# Fitting a helical minibinder against a surface of loops

A site built mostly from loops poses an awkward chemical problem. Backbone groups lie exposed among greasy side chains and scattered charges, and a binder must repay whatever water it displaces with close packing or well-placed polar partners. Here the site belongs to a bacterial protein of the gamma-glutamyl-gamma-aminobutyrate hydrolase family, and the binder has 93 residues.

Target sequence: MWRSELASERVRTGPLPLVGIPSYHLVLGRVSGWVTGGYALPDHYVSAVRRAGLRPVILPGHDPAPAEEVLDGLDGLLLAGGGDVDPGRYGADASEHVYGTDTERDDLEAGLVPAALALGLPTLAICRGLQVINVAFGGTLEQHLPDRLGLTHGDPVGGLSAWHPVRVEPGSRLGAAIGSTTLDRCTSHHHQGVDRLGEGLVPVAWTDDGLVEALEAPPGGPWMTAVQWHPEATAADDPAQQALFDAFAAEVSRSRTPERTPERPPERRGADARRASR

Starting binder: MTIYELLDKAFLESLKYETFEEAAESLLKRGKEAVKKLVKEGKKEGGLLKEYVDEMFWISVERLFTRFGNSKEVEEITAEKMEEFRKFLEEVL

In silico complex, binder last:
Amino acid sequence: MWRSELASERVRTGPLPLVGIPSYHLVLGRVSGWVTGGYALPDHYVSAVRRAGLRPVILPGHDPAPAEEVLDGLDGLLLAGGGDVDPGRYGADASEHVYGTDTERDDLEAGLVPAALALGLPTLAICRGLQVINVAFGGTLEQHLPDRLGLTHGDPVGGLSAWHPVRVEPGSRLGAAIGSTTLDRCTSHHHQGVDRLGEGLVPVAWTDDGLVEALEAPPGGPWMTAVQWHPEATAADDPAQQALFDAFAAEVSRSRTPERTPERPPERRGADARRASR
Amino acid sequence: MTIYELLDKAFLESLKYETFEEAAESLLKRGKEAVKKLVKEGKKEGGLLKEYVDEMFWISVERLFTRFGNSKEVEEITAEKMEEFRKFLEEVL
């Protein structure tokens, strides 16, 4: 008996796929009572990734290893939100509105994006992560959207979140993930956005004001989906937002090869009942 | 005015100074004044939360890093000013 229910229980028969997530660097003074800095990741990313059946691992910045070594053994890459990308990385001077730049994090992620693409590693990017991808493909960022768009996307400098709908391109990976051409209520908490689109990137979602809210890799390339809003913030209670993480997990599992799985005997399927004698 | 608007004004005033220490001290003093003003106006029961105010003040400090950098000395001064601000928030919120 024991194993006859495995397929219906969605039990995985090996170690969970590993998803690398570059972390925030918390400088001294950020956390009350700490006498040093630290590396951390907001809870919502961890929760959304775990709900999707993936194991998150934090990637601290300032890693001296080549990016492909950093990615070795990972099954996917997730680029989380954060402060602003250094405008020097897209050839601009910093406006007075720029905050939260992190050179170590910028360096790490700028190397990881092209390496993940070259390795065919599925990548999901959120908020700042979309901006990192756009810049990595040679694009630029508008440094303070409230000057042009008001608070329709929120404003992290003011601690303001907003909600807005998003129109989704039919046939996109994002559209397939959510099963719809619209999302009625996306949590928005950013003050920068795409200015010039990175070369070859495919925009696949927009707000009513025309701002690009999602990007995908060029056709025929690896699975890479980036969104400007915060699906992780509401994914626990909004299946459409969690669906993006679930689609990422499905792609991670599909592209994983047996050689990347730790050596261990295949369980009988249900296969697969080596555990019969318990 | 919201705490955000008051802290943004405090940040802009801090840009008048040439050193991080002077700018951070100005930001701290004006930040405390902003909180006191809102508490006096009755905004505490309207949802002025310590965590929100702490986050807004922190973001204002991060904006100073763009101008002054984030050397070890800047971090040490930051930690001192943040601790002072947090103690103040415990007293008034």

Nothing here has been measured: structures and binding outcomes alike come from computation. Each step makes a pair of replacements in the reference, the best design so far, so an outcome belongs to the pair.

## Around target E96, Y99 and V157

Step 1. Do L12->K and T66->V make this a weaker binder?

Prediction: No, a much stronger one, and it becomes the reference. In binder helix 1, L12 only grazes target E96, whereas lysine forms a salt bridge with it. In helix 3, valine gives up threonine's hydrogen bond to the backbone of target V98 and packs against that residue instead. Binder R63 also gains target Y99, while binder Y4 loses target V157. Charge pairing and nonpolar packing could each contribute.

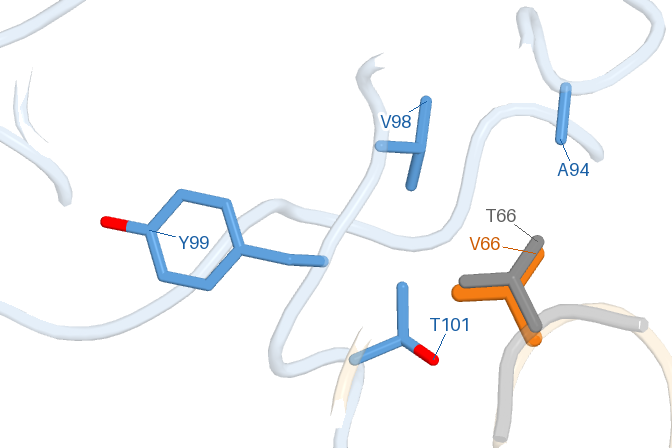
Binder T66->V beside target A94, V98, Y99 and T101, with the old side chain gray, the new one orange and target residues blue. Each close-up shows one of several predicted models, with close polar atoms joined by dashes; the text follows the consensus of the predictions, so the two can differ.

Step 2. Is binding preserved, improved or reduced following I59->A and E76->Y?

Prediction: Reduced, so the reference stays. I59, in helix 3, rests on target Y99; alanine touches target V157 instead. The tyrosine in helix 4 packs against target L28, which glutamate hardly reaches. Binder Y4 gains contacts, while M56 and R86 lose some. Shrinking residue 59 may leave a poorly filled space beside the target's aromatic ring.

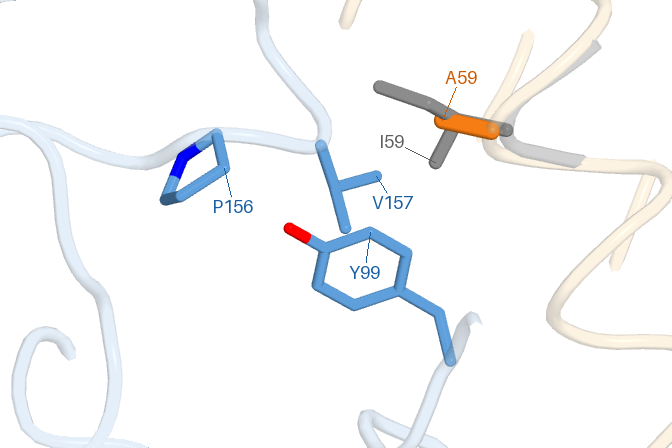
Binder I59->A with target Y99, P156 and V157.

Step 3. Would dropping the variant with R63->K and R86->A mean missing a better binder?

Prediction: No, drop it; binding declines sharply. In the reference, R63 of helix 3 hydrogen-bonds to the backbone of target E96 and lies against target Y99 and V157. R86 of helix 4 bonds to the backbone of target G29 and R30. Lysine lacks arginine's flat array of hydrogen-bond donors, and alanine's side chain has none, which may explain the loss. The variant cannot be placed reliably on the target, so its contacts are unknown.

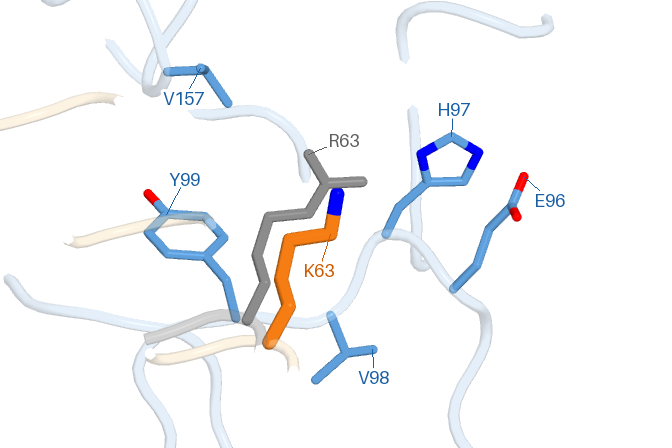
Binder R63->K with target E96, H97, V98, Y99 and V157.

## Along the target's V27–S32 loop and neighbouring Y99

Step 4. How do F65->W and R86->Y affect binding?

Prediction: Very unfavourably, and neither is kept. Tryptophan in helix 3 packs on target V27, as phenylalanine does. Tyrosine, however, loses R86's backbone hydrogen bonds and merely brushes target S32. Both variants lacking R86 fare badly, suggesting that those bonds matter, although each carries another replacement.

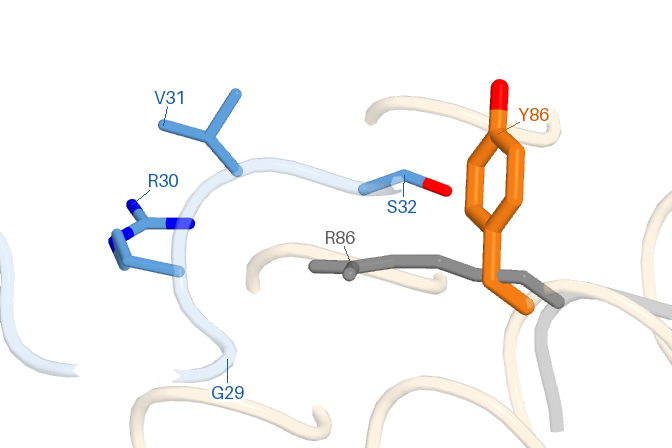
Binder R86->Y with target G29, R30, V31 and S32.

Step 5. Which binds more tightly, the reference or the variant with I59->V and E62->Q?

Prediction: The reference, by a wide margin. Valine retains target Y99 and adds V157, while glutamine, also in helix 3, covers target Y99 and G100 just as glutamate does. These contacts don't explain the decline; the shorter side chain at 59 or the lost charge at 62 might.

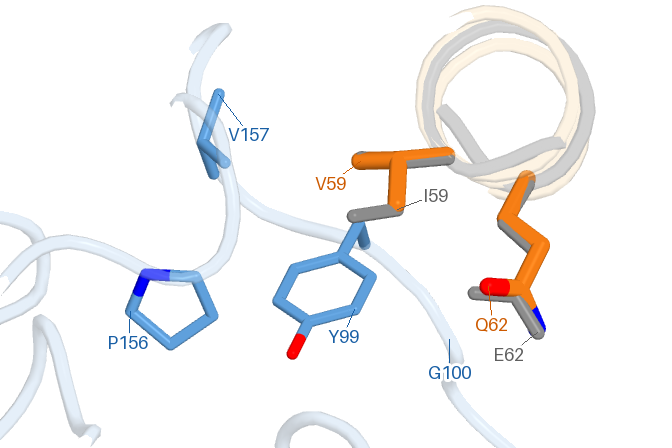
Binder I59->V and E62->Q with target Y99, G100, P156 and V157.

Step 6. E45->D and E76->L: keep or toss, for binding?

Prediction: Either; binding is about the same, and the reference stands. Binder residue 45 sits in a loop with no lasting target contact in either form. Leucine at 76 skims target L28 as lightly as glutamate, so its extra greasiness apparently finds little to cover.

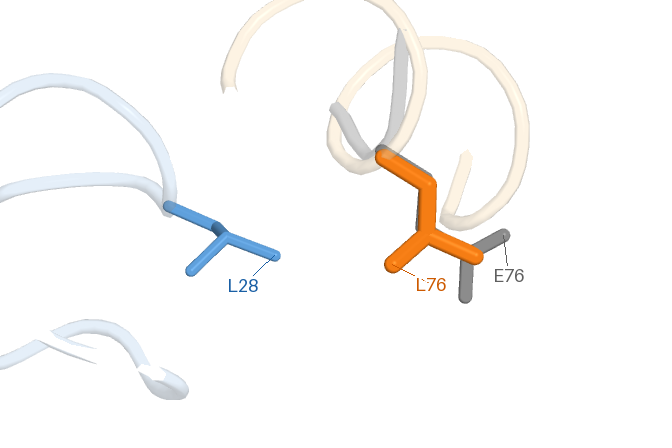
Binder E76->L beside target L28.

Step 7. Do E75->P and M82->R weaken binding?

Prediction: Yes, greatly, and both are discarded. In the reference's helix 4, E75 packs against target V27 and M82 just touches target G29. No trustworthy bound arrangement emerges for the variant. Proline could disrupt the helix, or the new arginine could be repelled by target R30, but both explanations are conjecture.

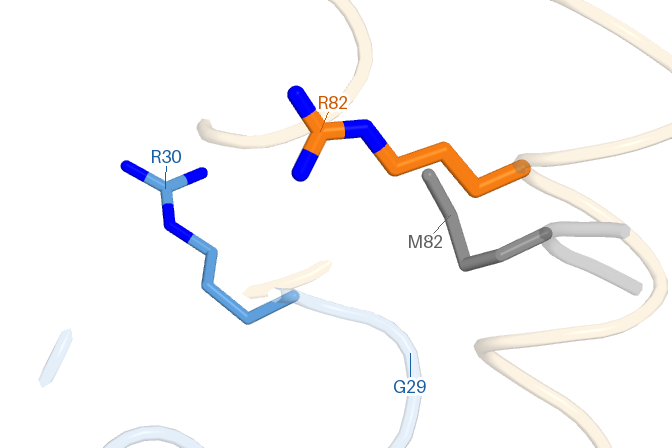
Binder M82->R with target G29 and R30.

Step 8. Does binding hold, rise or fall with F65->M and F68->Y?

Prediction: It rises, making this the reference. Methionine touches target V27 more lightly than phenylalanine, and residue 68, also in helix 3, has no persistent target contact before or after. The gains appear elsewhere: binder V66 adds target Y99 and T101, and binder Y4 regains target V157. Perhaps the pair lets the helix settle more closely.

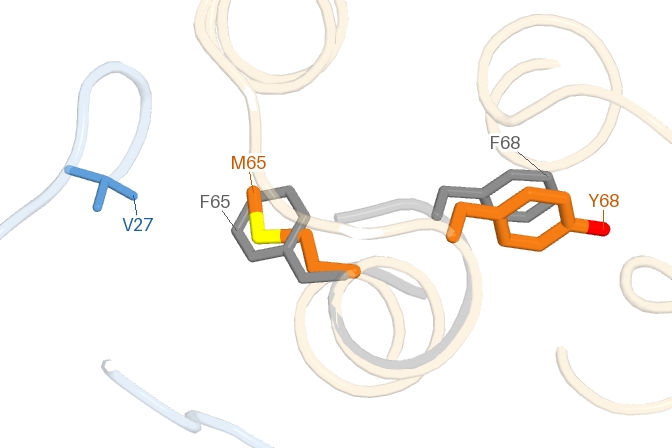
Binder F65->M and F68->Y with target V27.

## The end of binder helix 3

Step 9. Would passing over R67->K and N70->Q cost us a better binder?

Prediction: No, it binds about equally, so the reference is unchanged. R67 has no stable target partner, while lysine bonds to the backbone of target A94 and packs on target E96. In the following binder loop, residue 70 swaps a glancing touch on target V27 for a hydrogen bond to the backbone of target T101. Such bonds may only repay the cost of displacing water.

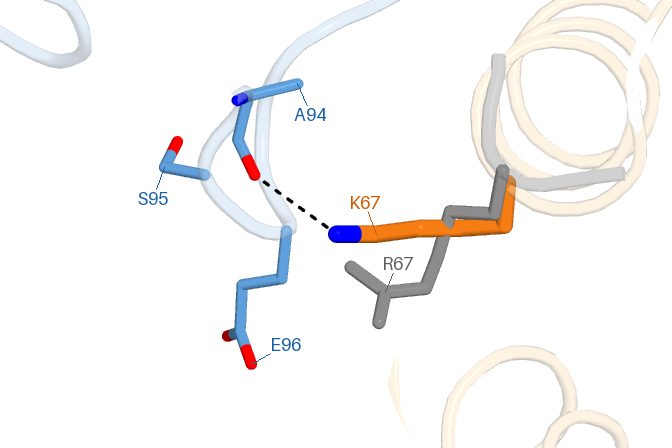
Binder R67->K with target A94, S95 and E96.

Step 10. What is the effect of N70->Q with E76->M?

Prediction: Essentially neutral, and neither is adopted. Glutamine now only brushes target T101, which binder V66 stops packing against. Methionine, like glutamate, scarcely reaches target L28. Both positions look peripheral.

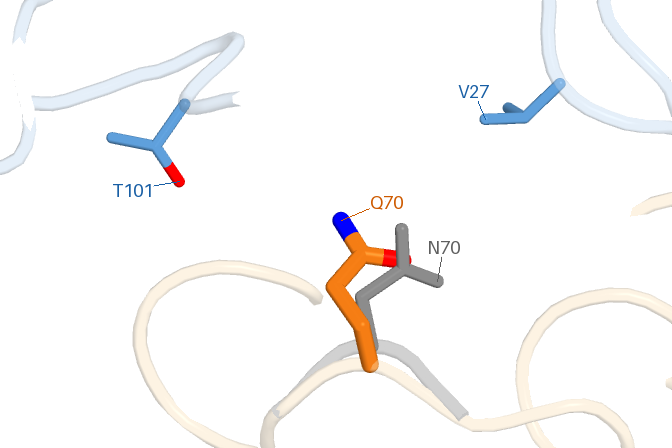
Binder N70->Q with target V27 and T101.

## Both ends of the helix 3 face

Step 11. Compare the reference with the variant carrying M56->A and I59->M: which binds more tightly?

Prediction: The variant, which takes over as the reference. Alanine surrenders M56's packing on target G158 and G159, but M59 spans target Y99, P156 and V157, where isoleucine covers only Y99. Binder Y4 shifts from target V157 to G159, and binder Y52 loses its bond to the backbone of target G158. A long, flexible side chain may fill this space best, consistent with the poorer variants carrying alanine or valine at 59.

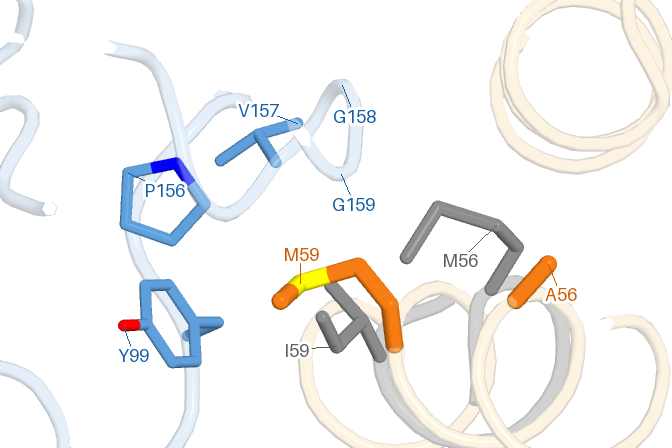
Binder I59->M and M56->A with target Y99, P156, V157, G158 and G159.

Step 12. R67->K and N70->Q on this reference: keep or toss?

Prediction: Either; binding hardly moves, so the reference remains. Lysine again finds the backbone of target A94, while glutamine trades asparagine's faint contact with target V27 for one with T101. An extra hydrogen bond evidently need not improve a design.

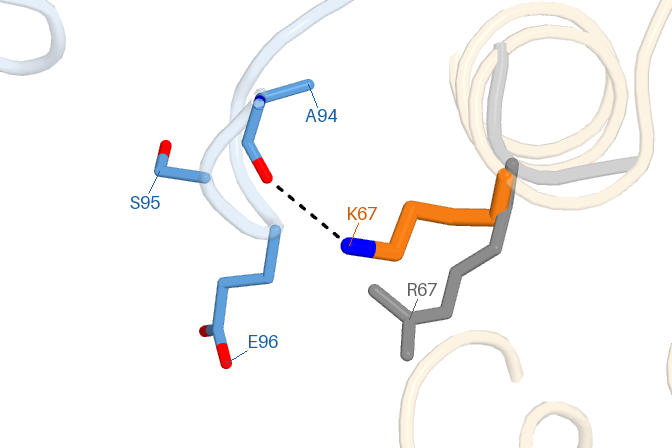
Binder R67->K beside target A94, S95 and E96.

Step 13. Do F11->N and E55->Y make the binder weaker?

Prediction: Yes, much weaker, and both are rejected. Asparagine in helix 1 loses F11's slight touch on target E96. In helix 3, tyrosine packs against target R30 but cannot reproduce E55's salt bridge, and binder M59 loses target V157. The broken charge pair is a plausible cause, though removing phenylalanine could also loosen the binder's fold.

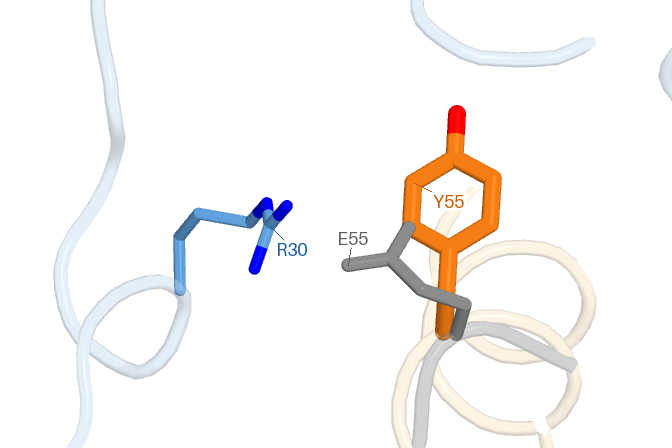
Binder E55->Y beside target R30.

Step 14. Is binding preserved, improved or reduced after E62->K and E75->D?

Prediction: Reduced, leaving the reference in place. Lysine keeps glutamate's packing on target Y99 and G100 but reverses its charge. The shorter aspartate only skims target V27 and L28, where E75 packs on V27, and binder W58 loses target G29. Looser packing or the charge reversal could be responsible.

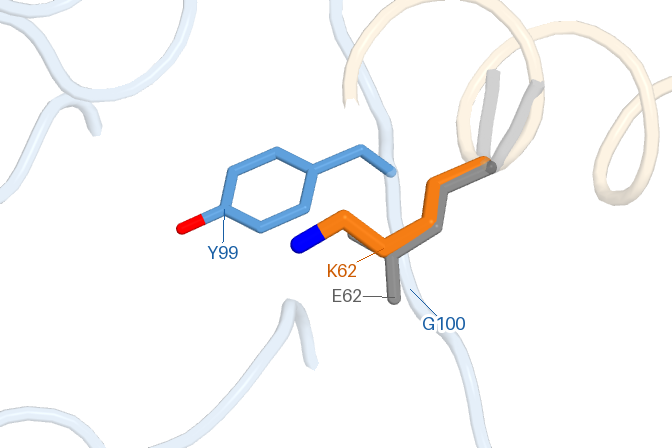
Binder E62->K with target Y99 and G100.

## What this target asks of a binder

The best design is the one from step 11, carrying L12->K, M56->A, I59->M, F65->M, T66->V and F68->Y. It is predicted to bind far better than the start, with a confidently modelled interface.

Final binder: MTIYELLDKAFKESLKYETFEEAAESLLKRGKEAVKKLVKEGKKEGGLLKEYVDEAFWMSVERLMVRYGNSKEVEEITAEKMEEFRKFLEEVL

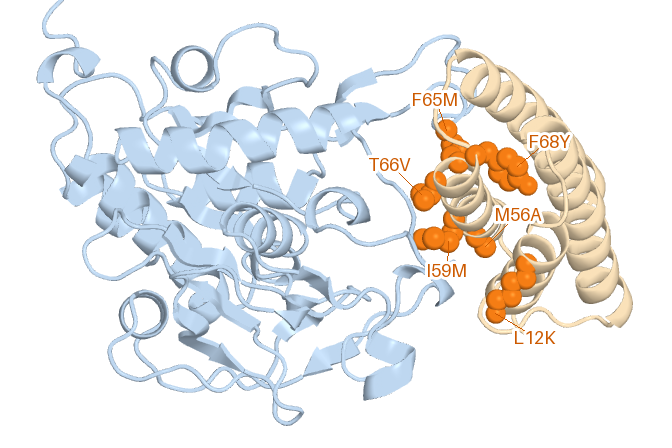
The final complex, with the target pale blue, the binder pale orange and side chains that differ from the start as orange spheres.

The predictions favor nonpolar packing from helix 3: a long methionine at 59 across target Y99, P156 and V157, a valine at 66 against target V98, Y99 and T101, and W58 over target V27, G29 and R30. Binder Y4 and A79 extend this cover to target G158–G159 and L28. Around it, they favor complementary charges, with binder K12 facing target E96 and binder E55 facing target R30, plus arginines at 63 and 86 to bond to the target's backbone.

With the caution that no replacement is tested alone, the predictions argue against shortening residue 59, replacing either of those arginines, removing the acids at 55 and 62, or putting proline or aspartate at 75. Extra polar contacts at 67 and 70, or greasier side chains at 76, bring no predicted gain.